# Substitutions in a nanobody directed at a FIST domain-containing protein

The starting design was a 117-residue nanobody (VHH) that sat against a mostly helical surface of its target, a FIST domain-containing protein from Pseudomonadota. All structures and outcomes described here were computed, and none was measured.

Target sequence: MLHTTLISPHPETPTFLLTCTHTLQRTVIDPIHPAAVQDALGSQHLDLILLTAATELTLAAAEILHHRTGAPVLASNTLNETALPVARYLTDGEVVGLGPLAQTIYIPEGDIMCYALGSEGLLFTGPLFAGGATKHKANRTAIAKLGILPPDTTTHGGSTQGLPLGPLLEK

Starting nanobody sequence: QVQLAESGGGLVQPGGSLRLSCSASGGFSDFLEVGWYRQAPGKQRELVASILLVRDPITNYADSVKGRFTISRDNVEKRVYLEMNNLKPEDTAVYYCNAYRRGRDYWGQGTQVTVSS

Structure prediction before any mutation:
């Protein structure tokens, strides 16, 4: 079972801390305030940093958080930022262990890496739906790739925190 | 080598205000984050406020100081400030400036803030 905590709200890349209740593995997705993540962790270990998008905020926070915690950073292989020490570059359709397994789903429009946790009914989309669901109706890649997931999949990202996936993909 | 210096600490009555200042030799242009931490006697050092120095800087505050404290950067004076208002005895601590640059954290020597009648 995976506990999901919103650490830092943001219209495009909200920060989520994930804790596997079985293994106690802790993963942060899209850090934007490294100190806020450290506060939420307390003395607990951070095992992984995942990026859905390479923004000035997520890149800066990931660099700082990696330096302070030692947690490896994983990001899309389309990232060409040289200052961030990425431990593993990700491609579409890979598997990442968060305790539960996440599958990567790459959306070229916007250069976004989504993380789908099928066993948990969770999807992390970063900025994909930022600005509301109606602004994404023309994204055929997202409809094709995400539409195979159950429509009641809980979706977390900018403007979409805790929303079912089906309505987000309509129109 | 980067050196950080804090100033602005002192004794103040409850409800009062202080402004702390942090300077870096050469300014903060290459720094990615500046933060204020505090340590009261017998307690662990805790985050007070931080500012991420991206193009549109973003700030973060501990819950205990939200609405009372403001972190800001002044590029002209090459300083980072902590404006502390409505001070309480619980804010009594040594306050430290921290700054991150290119894989390293730097710390100042600390400045004492005492809130007492």
């Amino acid at each position: 079972m995976l506990h999901t905590t919103l650490i830092s709200p943001h219209p495009e890349t909200p920060t989520f801390l994930l804790t596997c209740t079985h293994t106690l593995q802790r993963t942060v997705i899209d850090p934007i305030h490294p100190a806020a993540v450290q506060d939420a962790l307390g003395s607990q270990h951070l095992d992984l940093i995942l990026l859905t998008a390479a923004t000035e905020l997520t890149l800066a926070a990931a660099e700082i958080l990696h330096h302070r915690t030692g947690a490896p950073v994983l990001a899309s292989n389309t990232l060409n930022e040289t200052a961030l020490p990425v431990a593993r570059y990700l491609t579409d359709g890979e598997v990442v262990g968060l305790g539960p397994l996440a599958q990567t789903i790459y959306i070229p429009e916007g250069d976004i890496m989504c993380y789908a946790l099928g066993s948990e009914g969770l999807l992390f989309t970063g900025p994909l739906f930022a600005g509301g669901a109606t602004k994404h109706k023309a994204n055929r890649t997202a409809i094709a790739k995400l539409g195979i997931l159950p429509p009641d999949t809980t979706t977390h990202g900018g403007s979409t925190q805790g929303l079912p996936l089906g309505p987000l993909l309509e129109k | 080598q980067v050196q950080l210096a804090e100033s602005g600490g002192g004794l103040v009555q409850p409800g009062g205000s202080l402004r702390l200042s942090c300077s870096a030799s050469g300014g903060f242009s290459d720094f990615l984050e500046v933060g204020w931490y505090r340590q009261a006697p017998g307690k662990q050092r805790e985050l007070v406020a931080s500012i991420l120095l991206v193009r549109d800087p973003i700030t973060n505050y501990a819950d205990s100081v939200k609405g009372r404290f403001t972190i800001s950067r002044d590029n002209v004076e090459k300083r980072v400030y902590l404006e502390m208002n409505n001070l309480k005895p619980e804010d009594t601590a040594v306050y430290y400036c921290n700054a991150y640059r290119r894989g390293r954290d730097y710390w100042g020597q600390g400045t004492q803030v005492t809130v007492s009648s």

Residues are numbered sequentially along each chain, without an antibody numbering scheme. In the binder's CDR1, Leu32 lay against target Ala60 and Ile64, and Glu33 formed a salt bridge with target Arg68. In CDR2, Leu52 met target Ala60, Val54 rested on target Glu56 and Leu57, and Ile58 covered target Ile32, His33 and Leu57. Binder Arg55 held target Glu56 through a salt bridge and a backbone hydrogen bond.

In CDR3, Tyr100 lay across target Glu63, Ile64 and His67 and hydrogen-bonded to the glutamate. Binder Asn98 and Asp105 engaged target Arg68, while Asp105 and the backbone of binder Gly103 hydrogen-bonded to target His67. Framework residues Leu47 and Asn60 touched target Ala35 and His33, respectively. Each candidate was made from, and compared with, the best design so far, called the baseline.

## 1. Val54Leu

Val54Leu decreased predicted affinity and was not retained. Leucine reached the same target residues as valine, Glu56 and Leu57, but its neighbors suffered. Binder Leu52 left target Ala60, binder Ile58 left target Ile32, and binder Arg55 lost its backbone hydrogen bond to target Glu56. The longer side chain may have pushed CDR2 out of position.

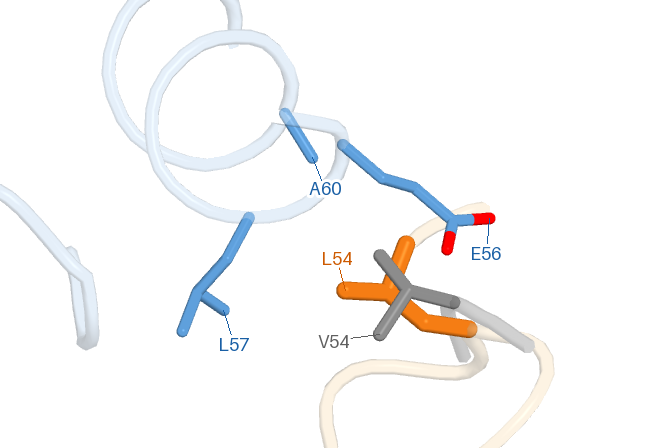
Val54Leu beside target Glu56, Leu57 and Ala60, with the old side chain in gray, the new one in orange and target residues in blue. The close-ups each come from a single predicted structure, whose polar contacts are dashed; the text follows the consensus of the predictions, so the two can differ.

## 2. Ser50Lys/Tyr100Gly

The Ser50Lys/Tyr100Gly candidate was predicted to bind far worse and was discarded. Binder Ser50 had only grazed target Ala35, whereas Tyr100 had spanned target Glu63, Ile64 and His67. The candidate could not be placed reliably on the target. Loss of the aromatic ring or crowding by a long, charged lysine could each have been responsible.

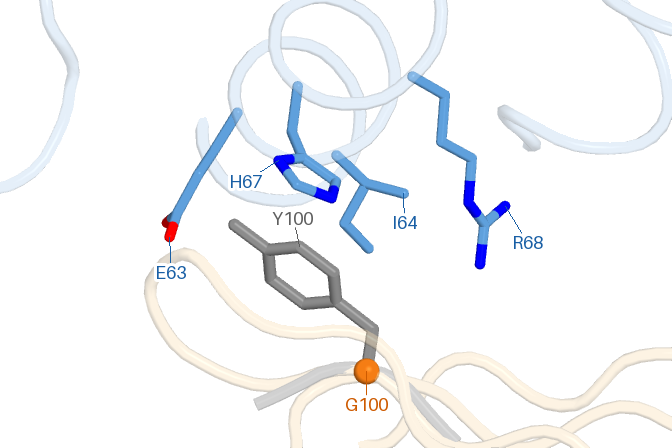
Tyr100Gly with target Glu63, Ile64, His67 and Arg68, the candidate superimposed on the baseline pose.

## 3. Leu32Glu/Thr59Ser

Predicted affinity increased with Leu32Glu/Thr59Ser, which became the baseline. Binder Glu32 kept leucine's contact with target Ile64, gave up target Ala60 and sat near the like charge of target Glu63. Ser59, like the threonine before it, only brushed target His33. Elsewhere, binder Glu33 gained a hydrogen bond to the backbone of target Ala35, binder Tyr100 traded its contacts with target Glu63 for contact with target Arg68, and binder Asn98 lost its hydrogen bond to that arginine.

Neighboring carboxylates normally repel, so the benefit may have come from the wider rearrangement. Neither substitution could be credited separately.

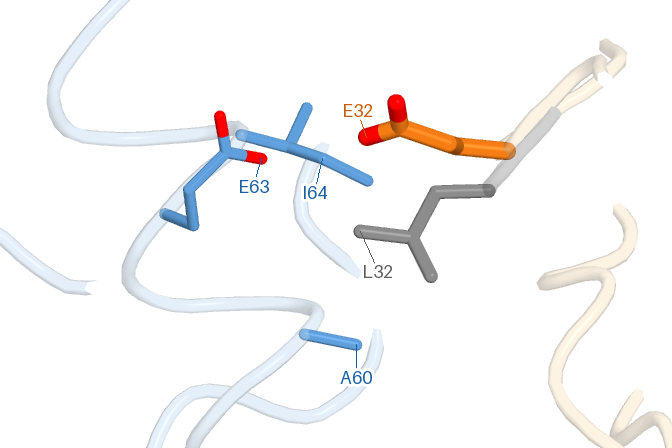
Leu32Glu beside target Ala60, Glu63 and Ile64.

## 4. Ile58Tyr

Ile58Tyr was predicted to destabilize the complex, and isoleucine stayed. Tyrosine preserved the contacts with target Ile32, His33 and Leu57, reached target His10 and added a backbone hydrogen bond to His33. Binder Leu52 and Asp56 also gained contacts, with target Leu57 and Glu56, respectively. These additions did not explain the result, which showed that a more extensive interface need not be a more favorable one.

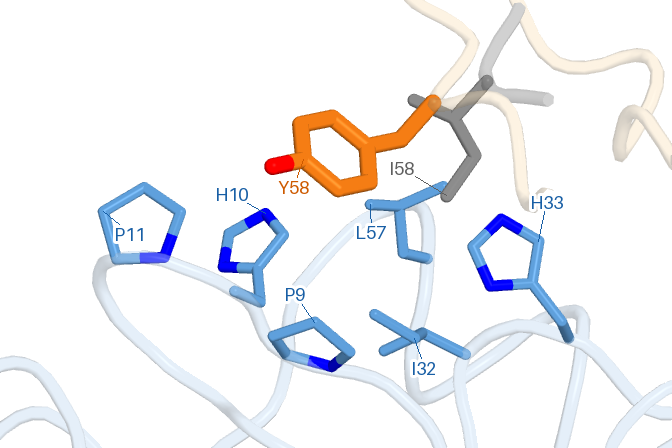
Ile58Tyr among target residues including His10, Ile32, His33 and Leu57.

## 5. Asp56Ile

Asp56Ile caused a large decrease in predicted affinity and was dropped. Binder Asp56 had made only glancing contact with target Glu56. Isoleucine made no lasting contact, and binder Ile58 came away from target Ile32. Aspartate often supports turns that β-branched residues fit poorly, so a change in the shape of CDR2 was a possible cause.

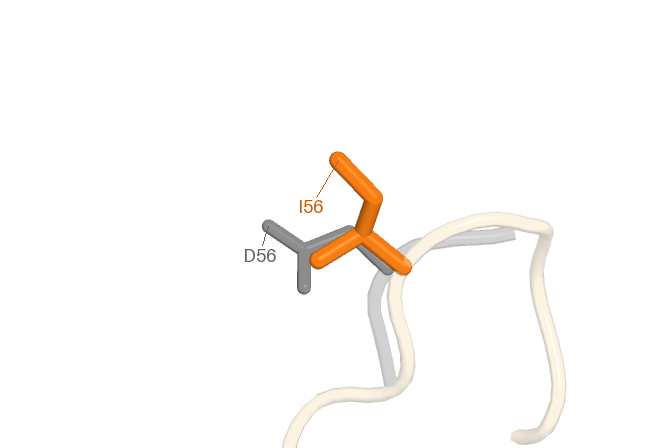
Asp56Ile on the binder, with no target residue near enough to be drawn.

## 6. Asp56Lys

With Asp56Lys, predicted affinity was essentially unchanged, and the baseline was kept. Lysine skimmed target Glu56 much as aspartate had. Reversing the charge near this acidic residue brought no evident benefit, which suggested that charge pairing mattered little at binder position 56.

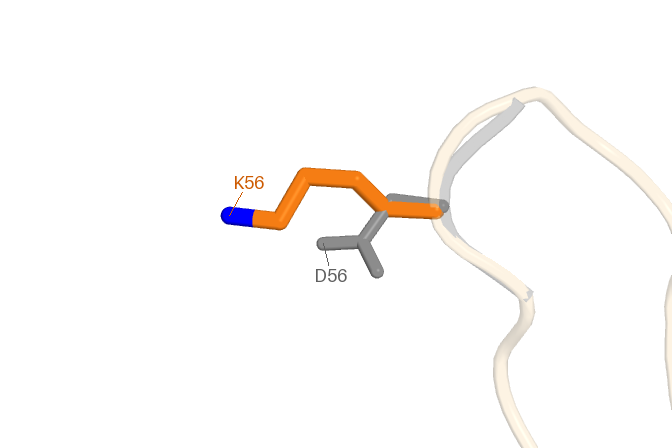
Asp56Lys on the binder, with no target residue within drawing distance.

## 7. Asp56Tyr

The Asp56Tyr candidate was predicted to bind much worse and was set aside. Tyrosine did not maintain even the marginal contact with target Glu56, but the contacts otherwise offered no explanation. Taken together, the substitutions here suggested that this peripheral position accepted a hydrophilic side chain of either charge more readily than a bulky, largely hydrophobic one.

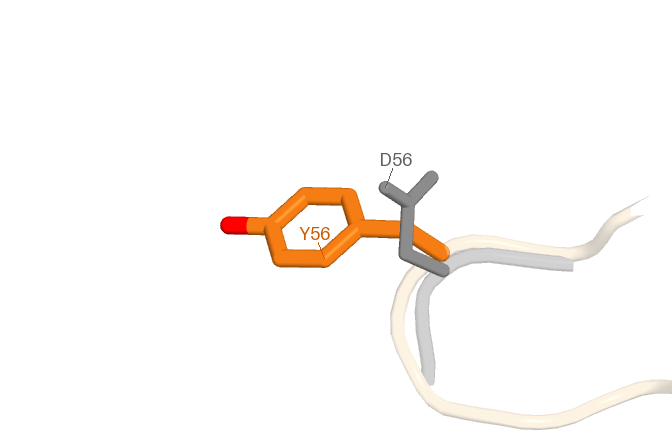
Asp56Tyr on the binder, with no target residue close enough to appear.

## 8. Ser50Gly

Predicted affinity fell sharply with Ser50Gly, so serine was retained. In the baseline, binder Ser50 lightly touched target His33 and Ala35, whereas glycine had no persistent contact. So small a loss hardly accounted for the outcome. Glycine may instead have loosened the strand leading into CDR2.

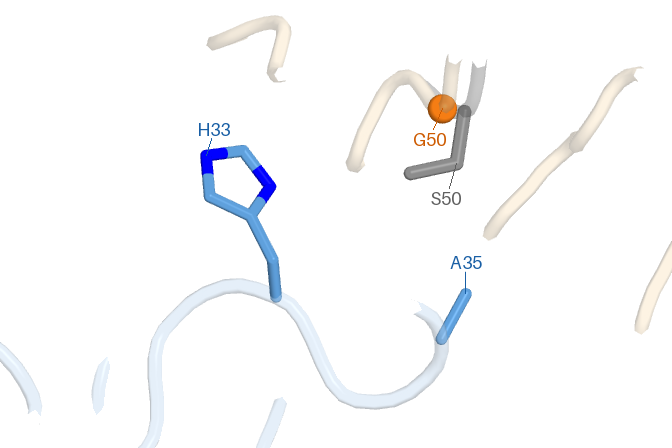
Ser50Gly beside target His33 and Ala35.

## 9. Glu33Lys/Ile58Val

Glu33Lys/Ile58Val was predicted to destabilize the complex severely and was not carried forward. Binder Glu33 had rested on target Pro34, hydrogen-bonded to the backbone of target Ala35 and paired with target Arg68. Binder Ile58 had covered target Ile32, His33 and Leu57. No dependable pose emerged for the candidate. A lysine facing Arg68 would replace attraction with repulsion, a plausible cause, although the shorter valine may also have contributed.

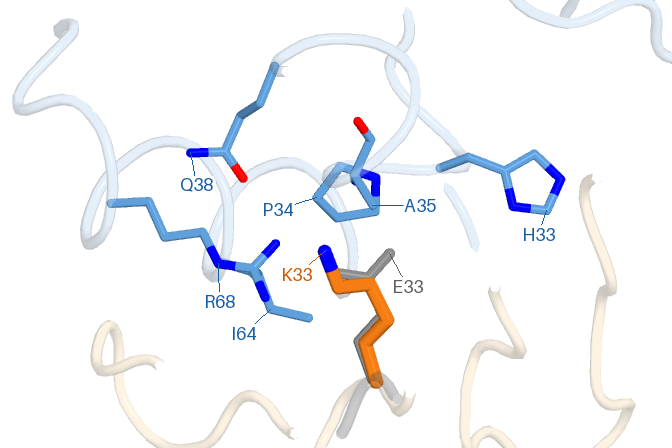
Glu33Lys near target Pro34, Ala35 and Arg68, the candidate overlaid on the baseline pose.

## 10. Gly103Arg

Gly103Arg increased predicted affinity and joined Glu32 and Ser59 in the baseline. Binder Gly103 had by then been only marginally in contact with target His67. Arginine lay against that histidine, made a backbone hydrogen bond to it and formed a salt bridge with target Glu63. A long, positive side chain probably suited the site because it could both cover the ring and reach the nearby acid.

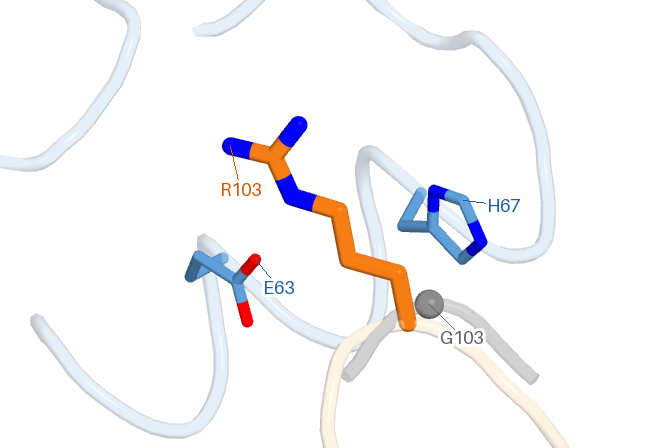
Gly103Arg beside target Glu63 and His67.

## 11. Glu32Ile

The Glu32Ile candidate was predicted to bind far worse, and glutamate remained. Although the substitution removed a negative charge from the vicinity of target Glu63, it left the binder without a well-defined pose. The contacts did not explain this. Because leucine had supported a pose in the starting design, hydrophobicity alone seemed an unlikely cause, and the β-branched shape of isoleucine may have disturbed CDR1.

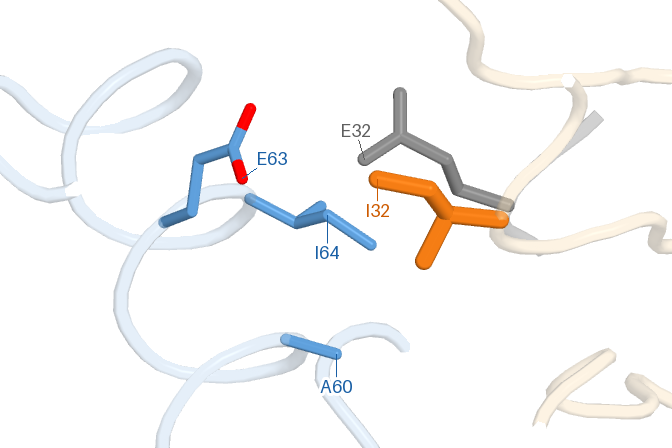
Glu32Ile with target Ala60, Glu63 and Ile64.

## 12. Arg55Ser

Arg55Ser was predicted to stabilize the complex and was adopted into the baseline. Binder Arg55 no longer showed its original salt bridge and held target Glu56 only through a backbone hydrogen bond. Serine kept that bond and added a side-chain hydrogen bond to the same glutamate. Its short hydroxyl side chain may have met the carboxylate at less cost in flexibility than arginine would pay.

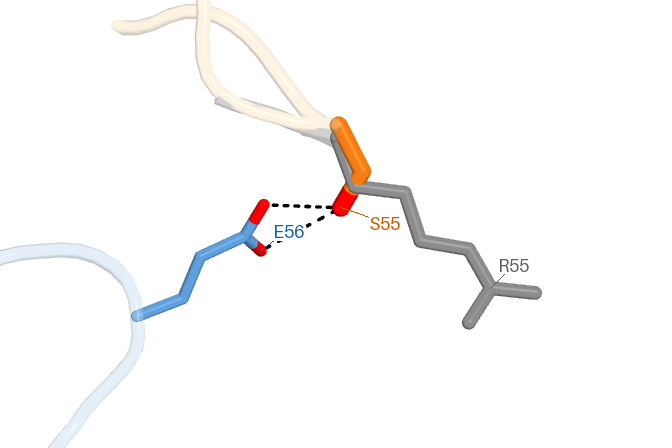
Arg55Ser beside target Glu56.

## 13. Ser50Val/Tyr100Asn

A large decrease in predicted affinity followed Ser50Val/Tyr100Asn, which was rejected. Binder Val50 settled against target His33, but Asn100 only skirted target Ala35 and Arg68, where tyrosine had rested on target Ile64 and Arg68. The whole pose moved. Binder Leu47 left target Ala35 and Asp39 for His33, binder Leu52 met target Pro34, and binder Glu32 paired with target Arg68. Loss of the ring may have allowed the shift, although the valine's effect could not be separated.

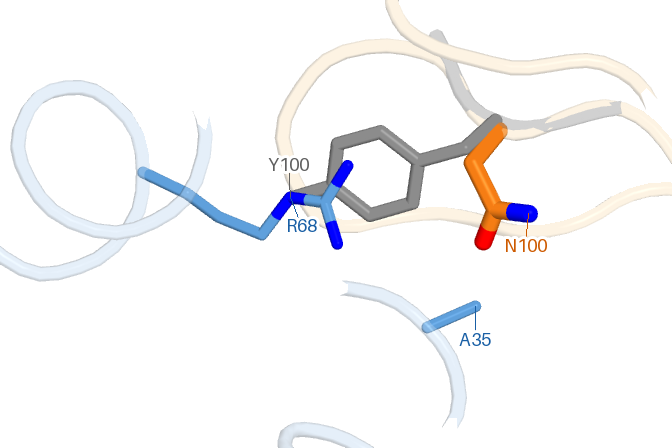
Tyr100Asn with target Ala35 and Arg68, the baseline binder superimposed on the new pose.

## 14. Ser55Phe/Ile58Val

The Ser55Phe/Ile58Val candidate was predicted to bind worse, leaving the baseline in place. Phe55 kept the backbone hydrogen bond to target Glu56 but lacked serine's side-chain bond. Val58 still touched target His33 and Leu57 but fell short of target Ile32. Binder Val54 also lost target Leu57, while binder Leu52 gained target Pro34. Either substitution could have accounted for the decline.

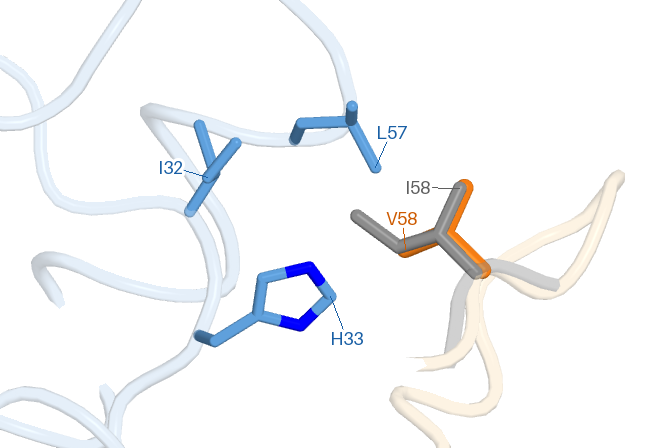
Ile58Val beside target Ile32, His33 and Leu57.

## 15. Tyr100Ile

Tyr100Ile greatly decreased predicted affinity and was not kept. Binder Tyr100 had lain against target Ile64 and Arg68, and with isoleucine the binder could not be positioned with any certainty. This candidate isolated position 100 and agreed with the paired substitutions to glycine and asparagine. The site appeared to need the reach and flat face of a ring, since an aliphatic side chain did not suffice.

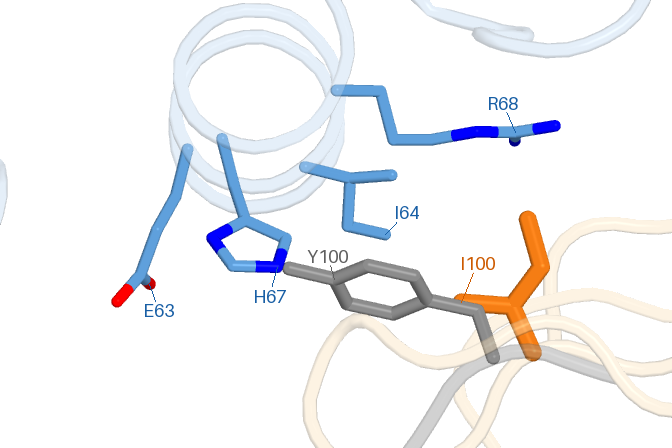
Tyr100Ile with target Glu63, Ile64, His67 and Arg68.

## 16. Asp105Asn

Asp105Asn was predicted to destabilize the complex strongly, and aspartate was retained. The salt bridge from binder Asp105 to target Arg68 gave way to a faint contact. Farther off, binder Val54 lost target Leu57 and binder Ile58 lost target Ile32. Asparagine is nearly the size of aspartate, so the missing charge was the likely cause.

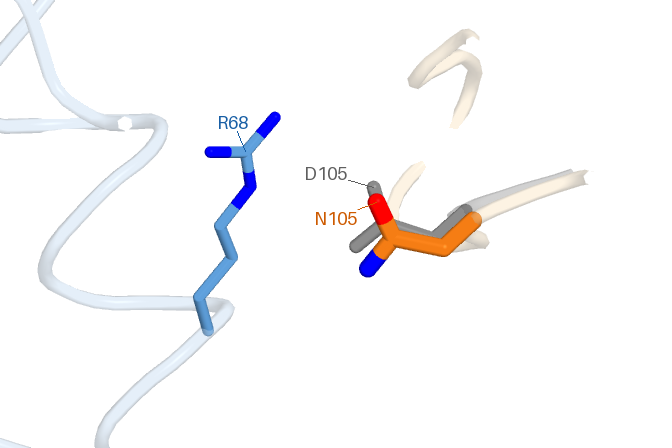
Asp105Asn beside target Arg68.

## The final design

The best design was candidate 12, which carried Leu32Glu/Arg55Ser/Thr59Ser/Gly103Arg. It was predicted to bind far better than the starting nanobody, and its interface was modelled with confidence.

Final sequence: QVQLAESGGGLVQPGGSLRLSCSASGGFSDFEEVGWYRQAPGKQRELVASILLVSDPISNYADSVKGRFTISRDNVEKRVYLEMNNLKPEDTAVYYCNAYRRRRDYWGQGTQVTVSS

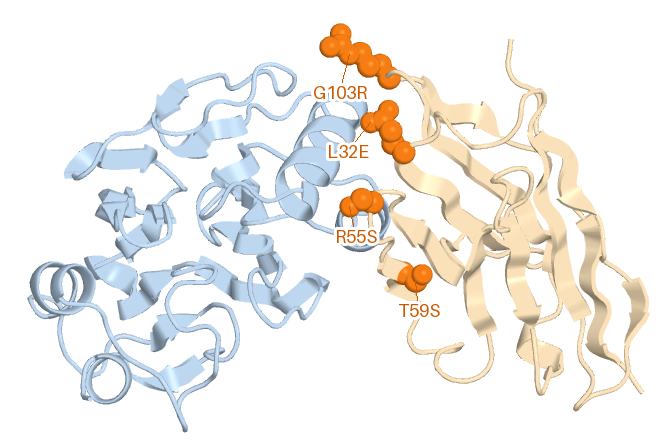
The final complex, with the target in pale blue, the binder in pale orange and side chains that differ from the start as orange spheres.

## What the predictions favored

Around target Arg68, the predictions favored acidic side chains at binder positions 33 and 105, with the cleaner evidence for Asp105, and a tyrosine at 100 lying on target Ile64 and Arg68. They also favored arginine at 103 against target His67, although its salt bridge to target Glu63 was absent from the final model. Glutamate at binder position 32, introduced together with Ser59, was preferred to isoleucine despite the nearby like charge.

Across target Ile32, His33, Glu56 and Leu57, the predictions favored binder residues of modest size: valine at 54, a hydrogen-bonding serine at 55 and isoleucine at 58. Framework Leu47 and Asn60 completed the interface but were never varied.

The binder changes to avoid, on these predictions, were neutralizing Asp105, removing the ring of Tyr100, enlarging Val54 or Ile58, replacing Ser50 with glycine, placing a bulky hydrophobic residue at position 56 and, less certainly, reversing the charge of Glu33.